Side-chain swaps in a minibinder against a DUF4359 protein

The binder covered a mostly helical, largely nonpolar surface on a DUF4359 domain-containing protein from Cyanophyceae. It was 76 residues long and met this surface with two helices and an N-terminal loop. Every structure and outcome here was computed, and none was tested by experiment.

Target sequence: MKLQTVLIVGIAIAGIMATTNPSKERYVEYATEQFSETGKNSLCAGDNIPIAVQQSCKFVISQGKVALKPVIGNATKQQNFGLFSLYETDMPNKKITTLAAFGNFFMFK

Starting binder: SPWNSPSAMEEARKYYRKYRKEFRKLLKLYKKLKKEGSASPETLNGIKTALKAMAFVLDPLAGPDGENFEAQVDAL

Here is the predicted structure of the unmutated complex.
């Protein structure tokens, strides 16, 4: 690949990354949904849990999701590197770090 | 679209107070039924599952200096 082609492609990638660096608002929506799904999958699923109990468990978590969104937002800090961001959400007993790039989120656990 | 508006935080506090009250009622019911030996293991497990779900929501709402609900369920 010619040196000129590598430089042009690199500039184009940087431009795309800068324009698709996800906002804190988008992250908070994503993180709230991930928190809800994690809770449902870890607490409400099980062979020894009757279906009615599983549904009640999921309902409790889904109702709490609405209240959690502003709390998650207030607990979140953005480190904006221009081309991408790191989001850190500080929850009790847990610190969640997420890479935000190319319009997407990659949560580290 | 500010997720940290005063009204959004007020709604979060209302949910916290309501679920904390319901959690405490359900926790007392679990302890009573277990002490009496009047409930099946399946019933006790179902109530405990609900308590775990409530604690999962309540702990982040309580904040860093708040009550630890997961620990109360784990002690059952």
């Amino acid at each position: 690949m010619k040196l000129q082609t590598v430089l042009i492609v690199g500039i184009a990638i940087a431009g795309i990354m800068a324009t698709t660096n996800p906002s804190k608002e988008r992250y908070v929506e994503y993180a709230t949904e991930q928190f809800s799904e994690t809770g449902k999958n870890s607490l409400c699923a099980g062979d020894n849990i009757p279906i009615a109990v599983q549904q009640s468990c999921k309902f409790v978590i889904s109702q709490g999701k609405v209240a959690l969104k502003p709390v998650i937002g207030n607990a979140t800090k953005q480190q904006n590197f221009g081309l991408f961001s790191l989001y850190e959400t500080d929850m009790p007993n847990k610190k969640i770090t997420t890479l935000a790039a190319f319009g997407n989120f990659f949560m580290f656990k | 679209s500010p997720w940290n508006s005063p009204s959004a935080m007020e709604e979060a506090r209302k949910y916290y107070r309501k679920y904390r009250k319901e959690f405490r009622k359900l926790l007392k019911l679990y302890k009573k039924l277990k002490k009496e030996g009047s409930a099946s293991p399946e019933t006790l497990n179902g109530i405990k599952t609900a308590l775990k779900a409530m604690a999962f929501v309540l702990d982040p709402l309580a904040g860093p200096d708040g009550e630890n609900f997961e620990a109360q369920v784990d002690a059952l």

The binder's second helix laid T49, A53, F56, V57, P60 and L61 against the target. Its first helix and loop added W3, A8, M9, A12 and Y15. Each mutant was made from, and compared with, the best binder so far, called the working design.

Mutant W3→S + A8→V had a predicted affinity similar to that of the starting binder, which stayed in place. W3 had rested on target K24, V28 and G73, whereas serine only grazed target P70. Valine at position 8 met P70 as alanine had. Either the tryptophan contributed little or the valine made up for it.

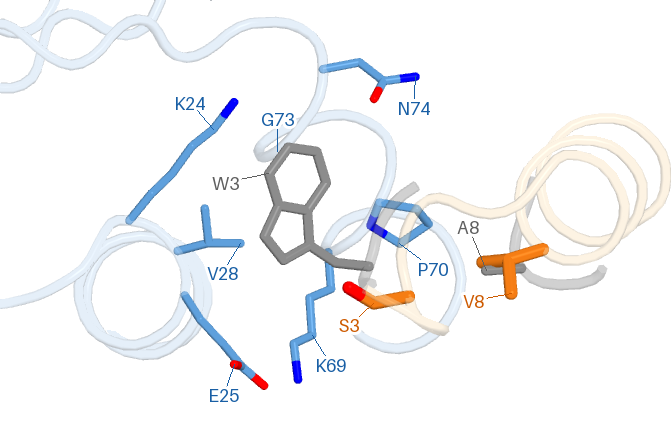
W3→S + A8→V near target K24, V28, P70 and G73, with old side chains gray, new ones orange and target residues blue. Each close-up shows one of several predicted models, with close polar atoms joined by dashes; the description keeps to bonds found in a majority of the models.

As a result of F56→Y + L61→F, predicted affinity fell sharply. F56 had sat among target F35, G39, L43 and I61, and binder L61 against target A67 and L68. The mutant could not be placed reliably. A buried hydroxyl, a bulkier ring at 61, or both could have been responsible.

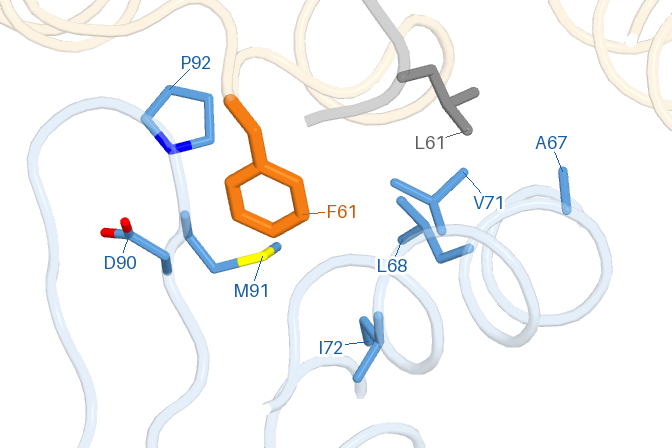
L61→F laid onto the earlier pose, near target A67, L68 and V71.

The V57→W mutant was predicted to be far less able to bind. Valine had fitted against target I61 and G64, and tryptophan gave no dependable pose. Glycine lets a neighboring helix come very close, so there was probably no room for an indole ring.

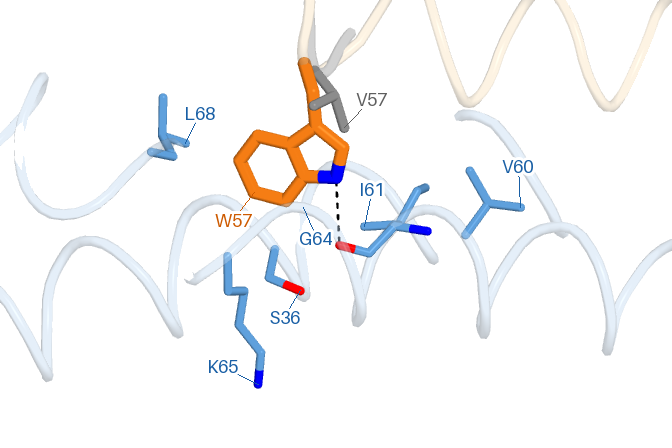
V57→W beside target I61, G64 and L68.

The F56→Q swap seemed to hurt modelled binding. Glutamine left the phenylalanine's nonpolar partners and only brushed target T38. The binder shifted: T49 lost target V53 and C57, and A53 lost target C57. Binder K18 now met target F59, while Y19 lay on target V60 and hydrogen-bonded to the backbone of target Q63. These first-helix gains apparently did not repay the second helix's losses.

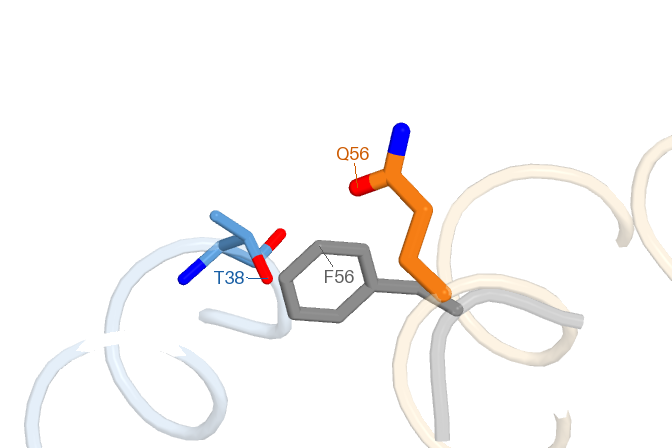
F56→Q near target T38, with the old binder laid onto the new pose.

For W3→E + P60→V, computed affinity was far lower than for the working design. No trustworthy pose remained to replace the contacts of W3, or those of P60 with target F35, L68 and M91. Losing W3 had been tolerated once, which cast suspicion on P60→V, although the new charge at position 3 could not be excluded.

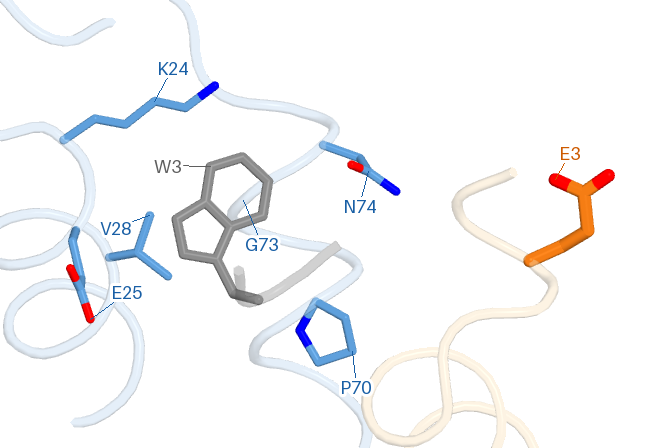
W3→E laid onto the earlier pose, near target K24, E25 and V28.

With F56→Y alone, predicted affinity dropped steeply, and the binder's placement became uncertain. Tyrosine adds only a hydroxyl, but the site formed by target F35, G39, L43 and I61 probably offered it neither space nor a hydrogen-bond partner. This swap was enough to account for the earlier loss with F56→Y + L61→F.

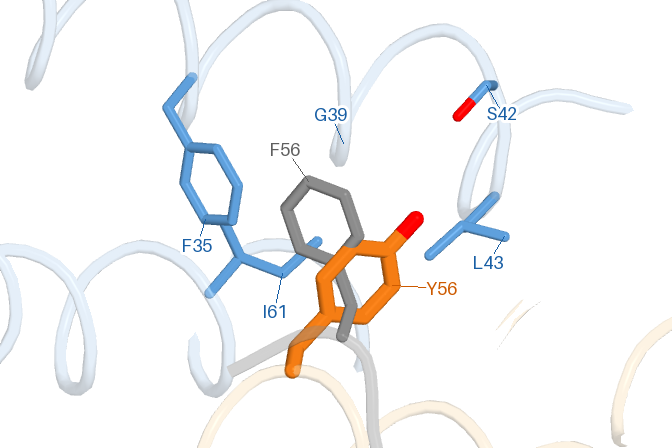
F56→Y laid onto the earlier pose, among target F35, G39, L43 and I61.

The A53→L + L61→F mutant was expected to bind much less well. A53 had tucked its methyl group against target C57, V60 and I61, and binder L61 had covered target A67 and L68. Both swaps added bulk at close contacts, and no convincing pose emerged. Crowding was plausible at either position.

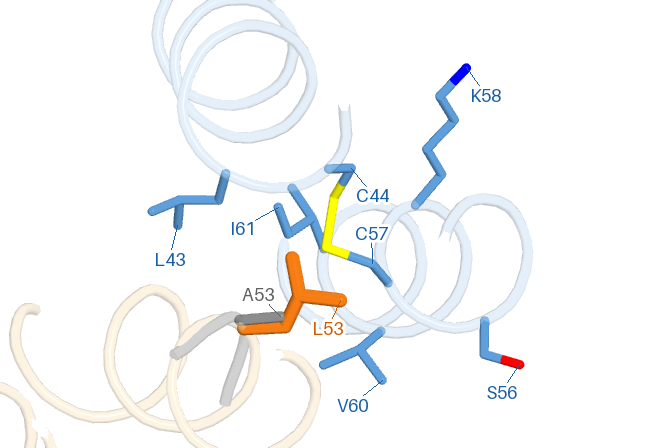
A53→L laid onto the earlier pose, against target C57, V60 and I61.

The V57→P + P60→I pair appeared to do great harm to predicted binding, leaving no reliable pose. Proline lacks the backbone NH that a helix uses for hydrogen bonding, so it may have distorted the turn facing target I61 and G64. Branched isoleucine may also have fitted poorly where the compact P60 ring had met target F35, L68 and M91.

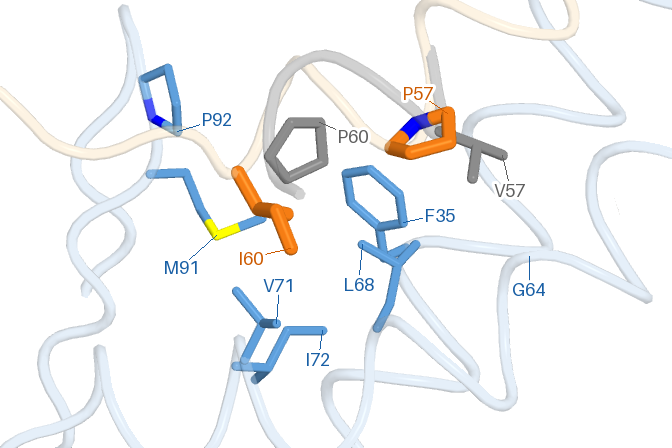
V57→P + P60→I laid onto the earlier pose, near target F35, G64, L68 and M91.

Mutant F56→L had much lower predicted affinity than the working design, and its position on the target was unresolved. Leucine is nonpolar too, so hydrophobicity alone seemed insufficient. The site between target F35 and L43 probably needed the reach and flat face of a phenyl ring.

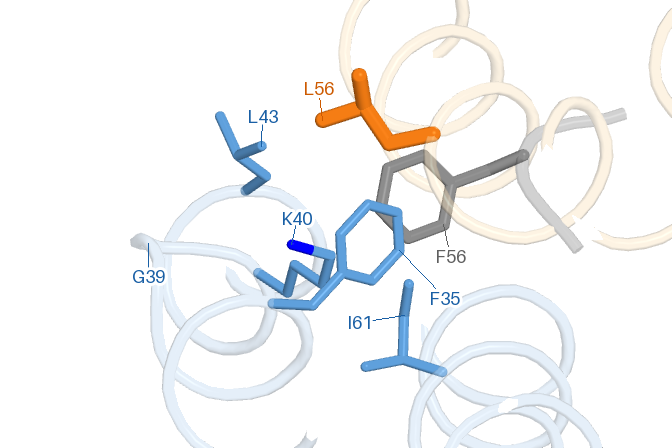
F56→L among target F35, G39, L43 and I61.

Following M9→S + F56→M, computed affinity decreased greatly. M9 had leaned on target P70 and F56 had filled its nonpolar site, but the mutant found no dependable pose. The other results at 56 suggested that flexible methionine was a poor substitute for the ring, though the two swaps were not separated.

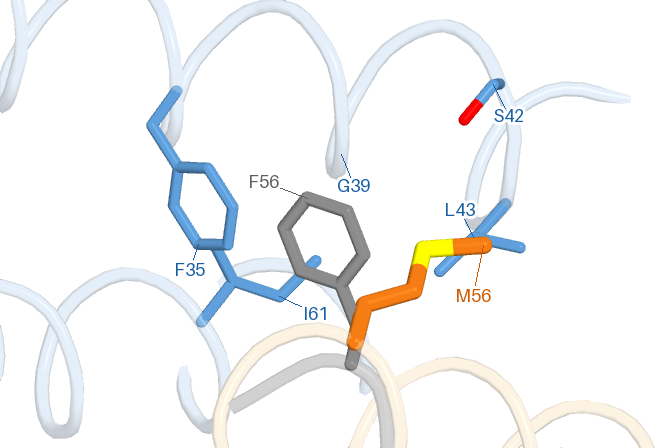
F56→M laid onto the earlier pose, near target F35, L43 and I61.

The M9→F + M54→V mutant was predicted to leave the binder less able to bind. Phenylalanine kept target P70 and added N74, valine skimmed target V60 as methionine had, and binder K52 reached target L43. These contacts did not explain the loss.

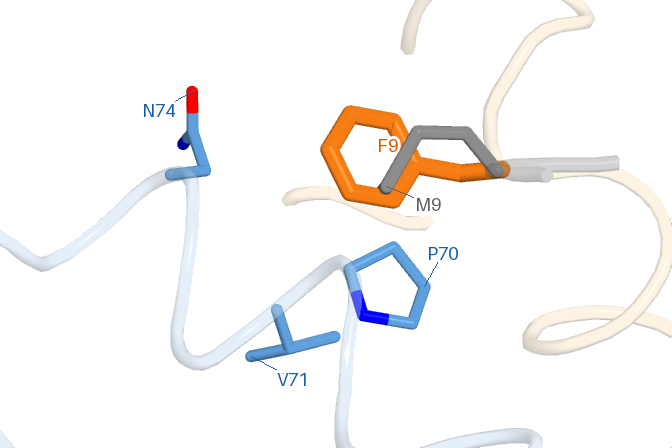
M9→F beside target P70, V71 and N74.

The N45→K + T49→I pair seemed to help predicted binding, and this mutant became the working design. Isoleucine kept threonine's contacts with target V53 and C57 and also reached the target's own I49, in a loop. Lysine only grazed target N48, like asparagine before it, and binder W3 gained target K69. Trading a hydroxyl for more hydrocarbon on a nonpolar patch was the likeliest explanation, but neither swap was tried alone.

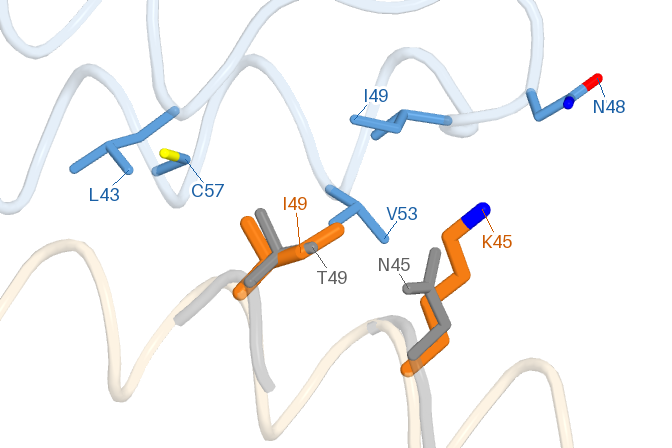
N45→K + T49→I near target N48, I49, V53 and C57.

Mutant N4→K came out similar to the working design in computed affinity and was not kept. Asparagine had lightly touched target N74, and lysine made no lasting contact. This loop position appeared to contribute little.

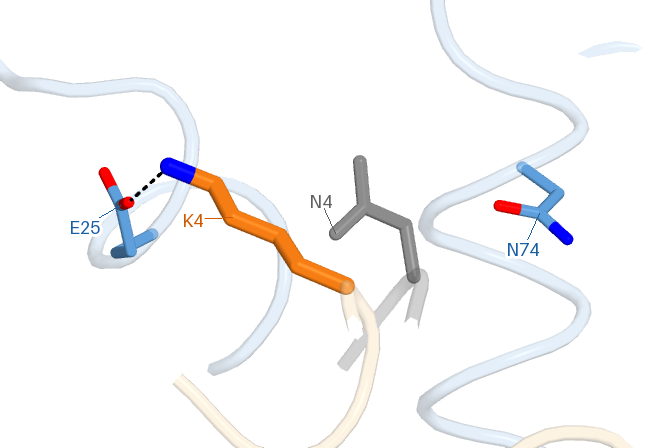
N4→K near target E25 and N74.

As a result of N4→H + F56→V, predicted affinity plunged, and the complex could not be modelled with confidence. Position 4 had just tolerated a swap, so valine was the likelier cause. It was probably too short to span the space between target F35, L43 and I61.

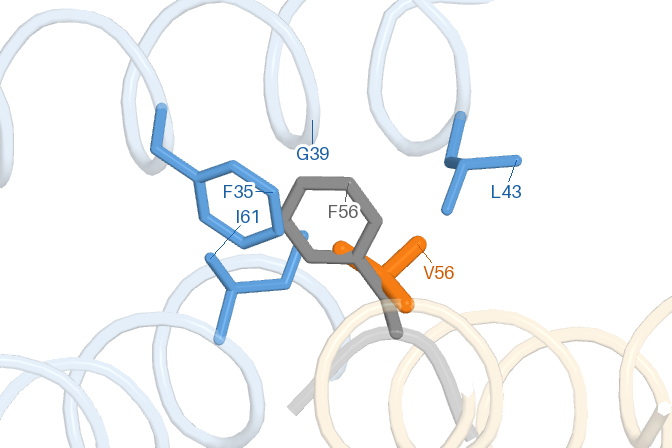
F56→V among target F35, G39, L43 and I61.

The A12→S + M54→I mutant was expected to bind about as well as the working design and was set aside. Serine stayed against target A67 and added a hydrogen bond to its backbone, while isoleucine loosened the contact that M54 now made with target V60. The effects may have cancelled, or the new bond may have been worth little more than one to water.

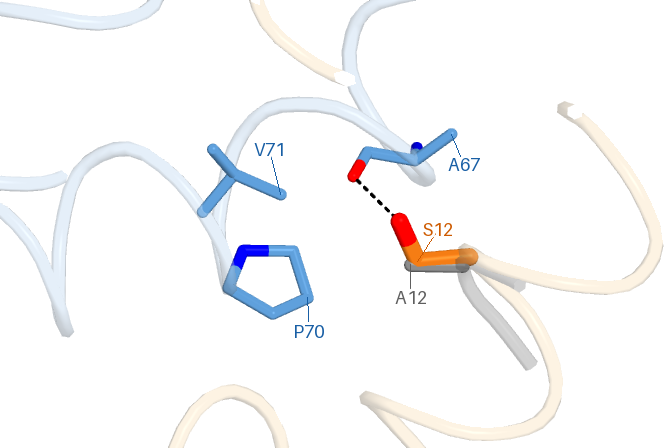
A12→S beside target A67, P70 and V71.

The P2→D + A50→V pair appeared to improve modelled binding, and both swaps were carried forward. Position 2 had no stable target contact before or after. Valine just reached target S56 and V60, where alanine had made no lasting contact, while binder P60 lost target P92 and binder L61 lost target V71. Valine may have filled a gap at the rim, or aspartate may have acted through charge, but the contacts gave no clear answer.

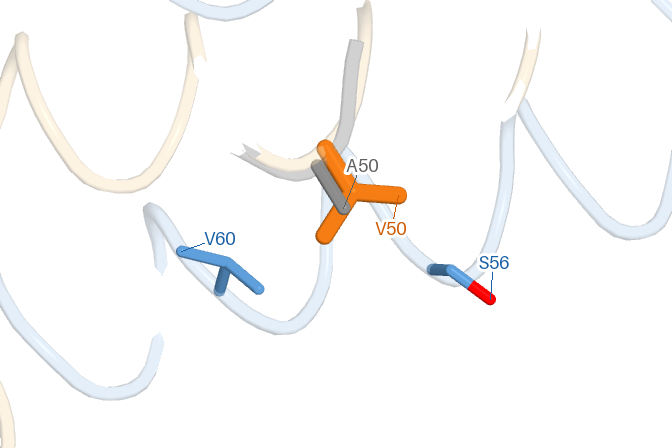
A50→V near target S56 and V60.

For A8→E + Y15→F, predicted affinity was close to that of the working design, which was retained. Glutamate lay on target P70 as alanine had. Phenylalanine kept target Q63, G64 and A67 but lost tyrosine's hydrogen bond to the G64 backbone. Binder N4 gained contact with target P70 and a hydrogen bond to its backbone, while W3 lost target P70 and M9 lost target V71 and N74. The tyrosine hydroxyl thus looked dispensable, at least amid these rearrangements.

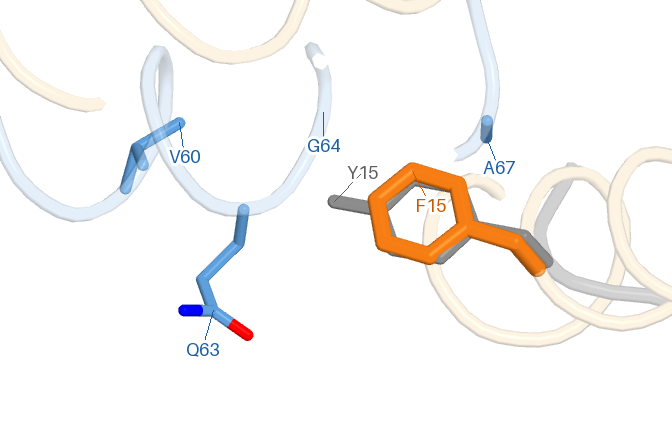
Y15→F against target Q63, G64 and A67.

With L27→R, computed affinity held, and the swap was not adopted. Neither side chain made a lasting contact with the target, which probably explained why so large a chemical change mattered so little.

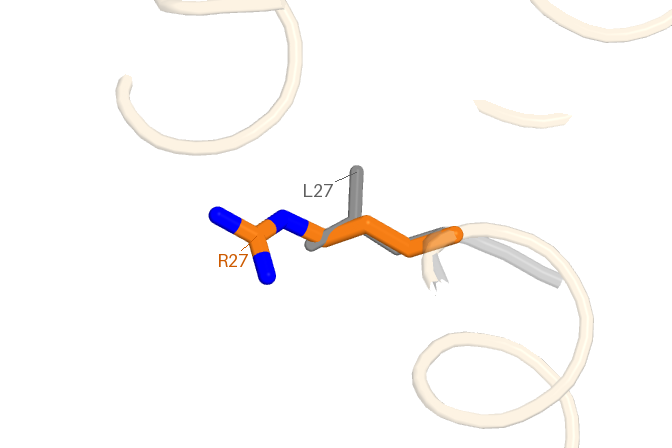
L27→R, with no target residue close enough to be drawn.

The Y19→E mutant was predicted to be better able to bind and became the working design. Tyrosine had rested on target V60 and hydrogen-bonded to its backbone, whereas glutamate hardly reached it, so the contacts did not explain the gain. One possibility was that glutamate steadied the binder's first helix by pairing with its nearby lysines and arginines.

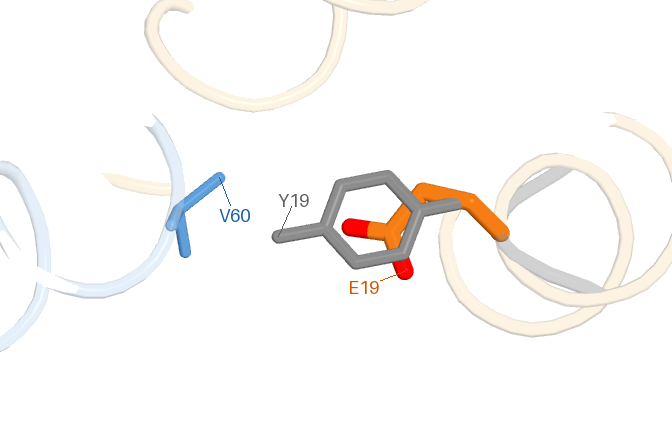
Y19→E beside target V60.

That mutant was the best design overall, carrying P2→D + Y19→E + N45→K + T49→I + A50→V. Its interface was modelled with confidence, and its predicted binding was far better than that of the starting binder.

Final binder: SDWNSPSAMEEARKYYRKERKEFRKLLKLYKKLKKEGSASPETLKGIKIVLKAMAFVLDPLAGPDGENFEAQVDAL

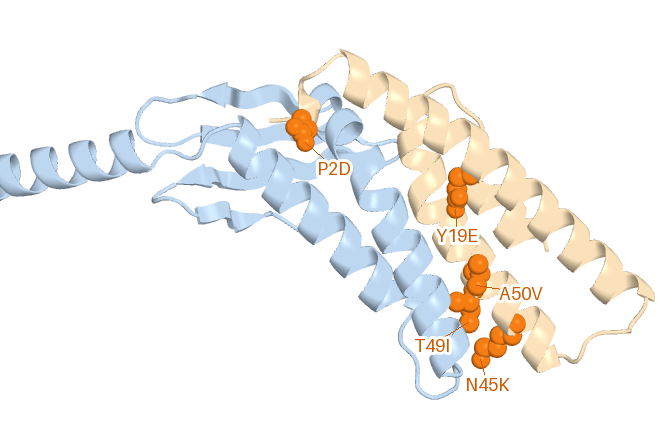
The final complex, with the target pale blue, the binder pale orange and side chains that differ from the start as orange spheres.

Overall, the predictions favored a closely fitted nonpolar face on the binder's second helix. The clearest requirement was phenylalanine at 56, against target F35, G39, L43 and I61, where tyrosine, leucine and glutamine each did worse. Position 57 favored compact valine over tryptophan opposite target G64. Binder A53, P60 and L61 also seemed best left without added bulk, though they were changed only in paired swaps.

The predicted gains lay around that core: isoleucine at 49 together with lysine at 45, valine at 50 together with aspartate at 2, and glutamate at 19. Binder W3, A8, A12 and Y15 covered the surface around target A67 and P70 but tolerated the swaps in several mutants. The predictions argued against polar groups at 56, against crowding the second helix, and against assuming that an extra contact or hydrogen bond means tighter binding.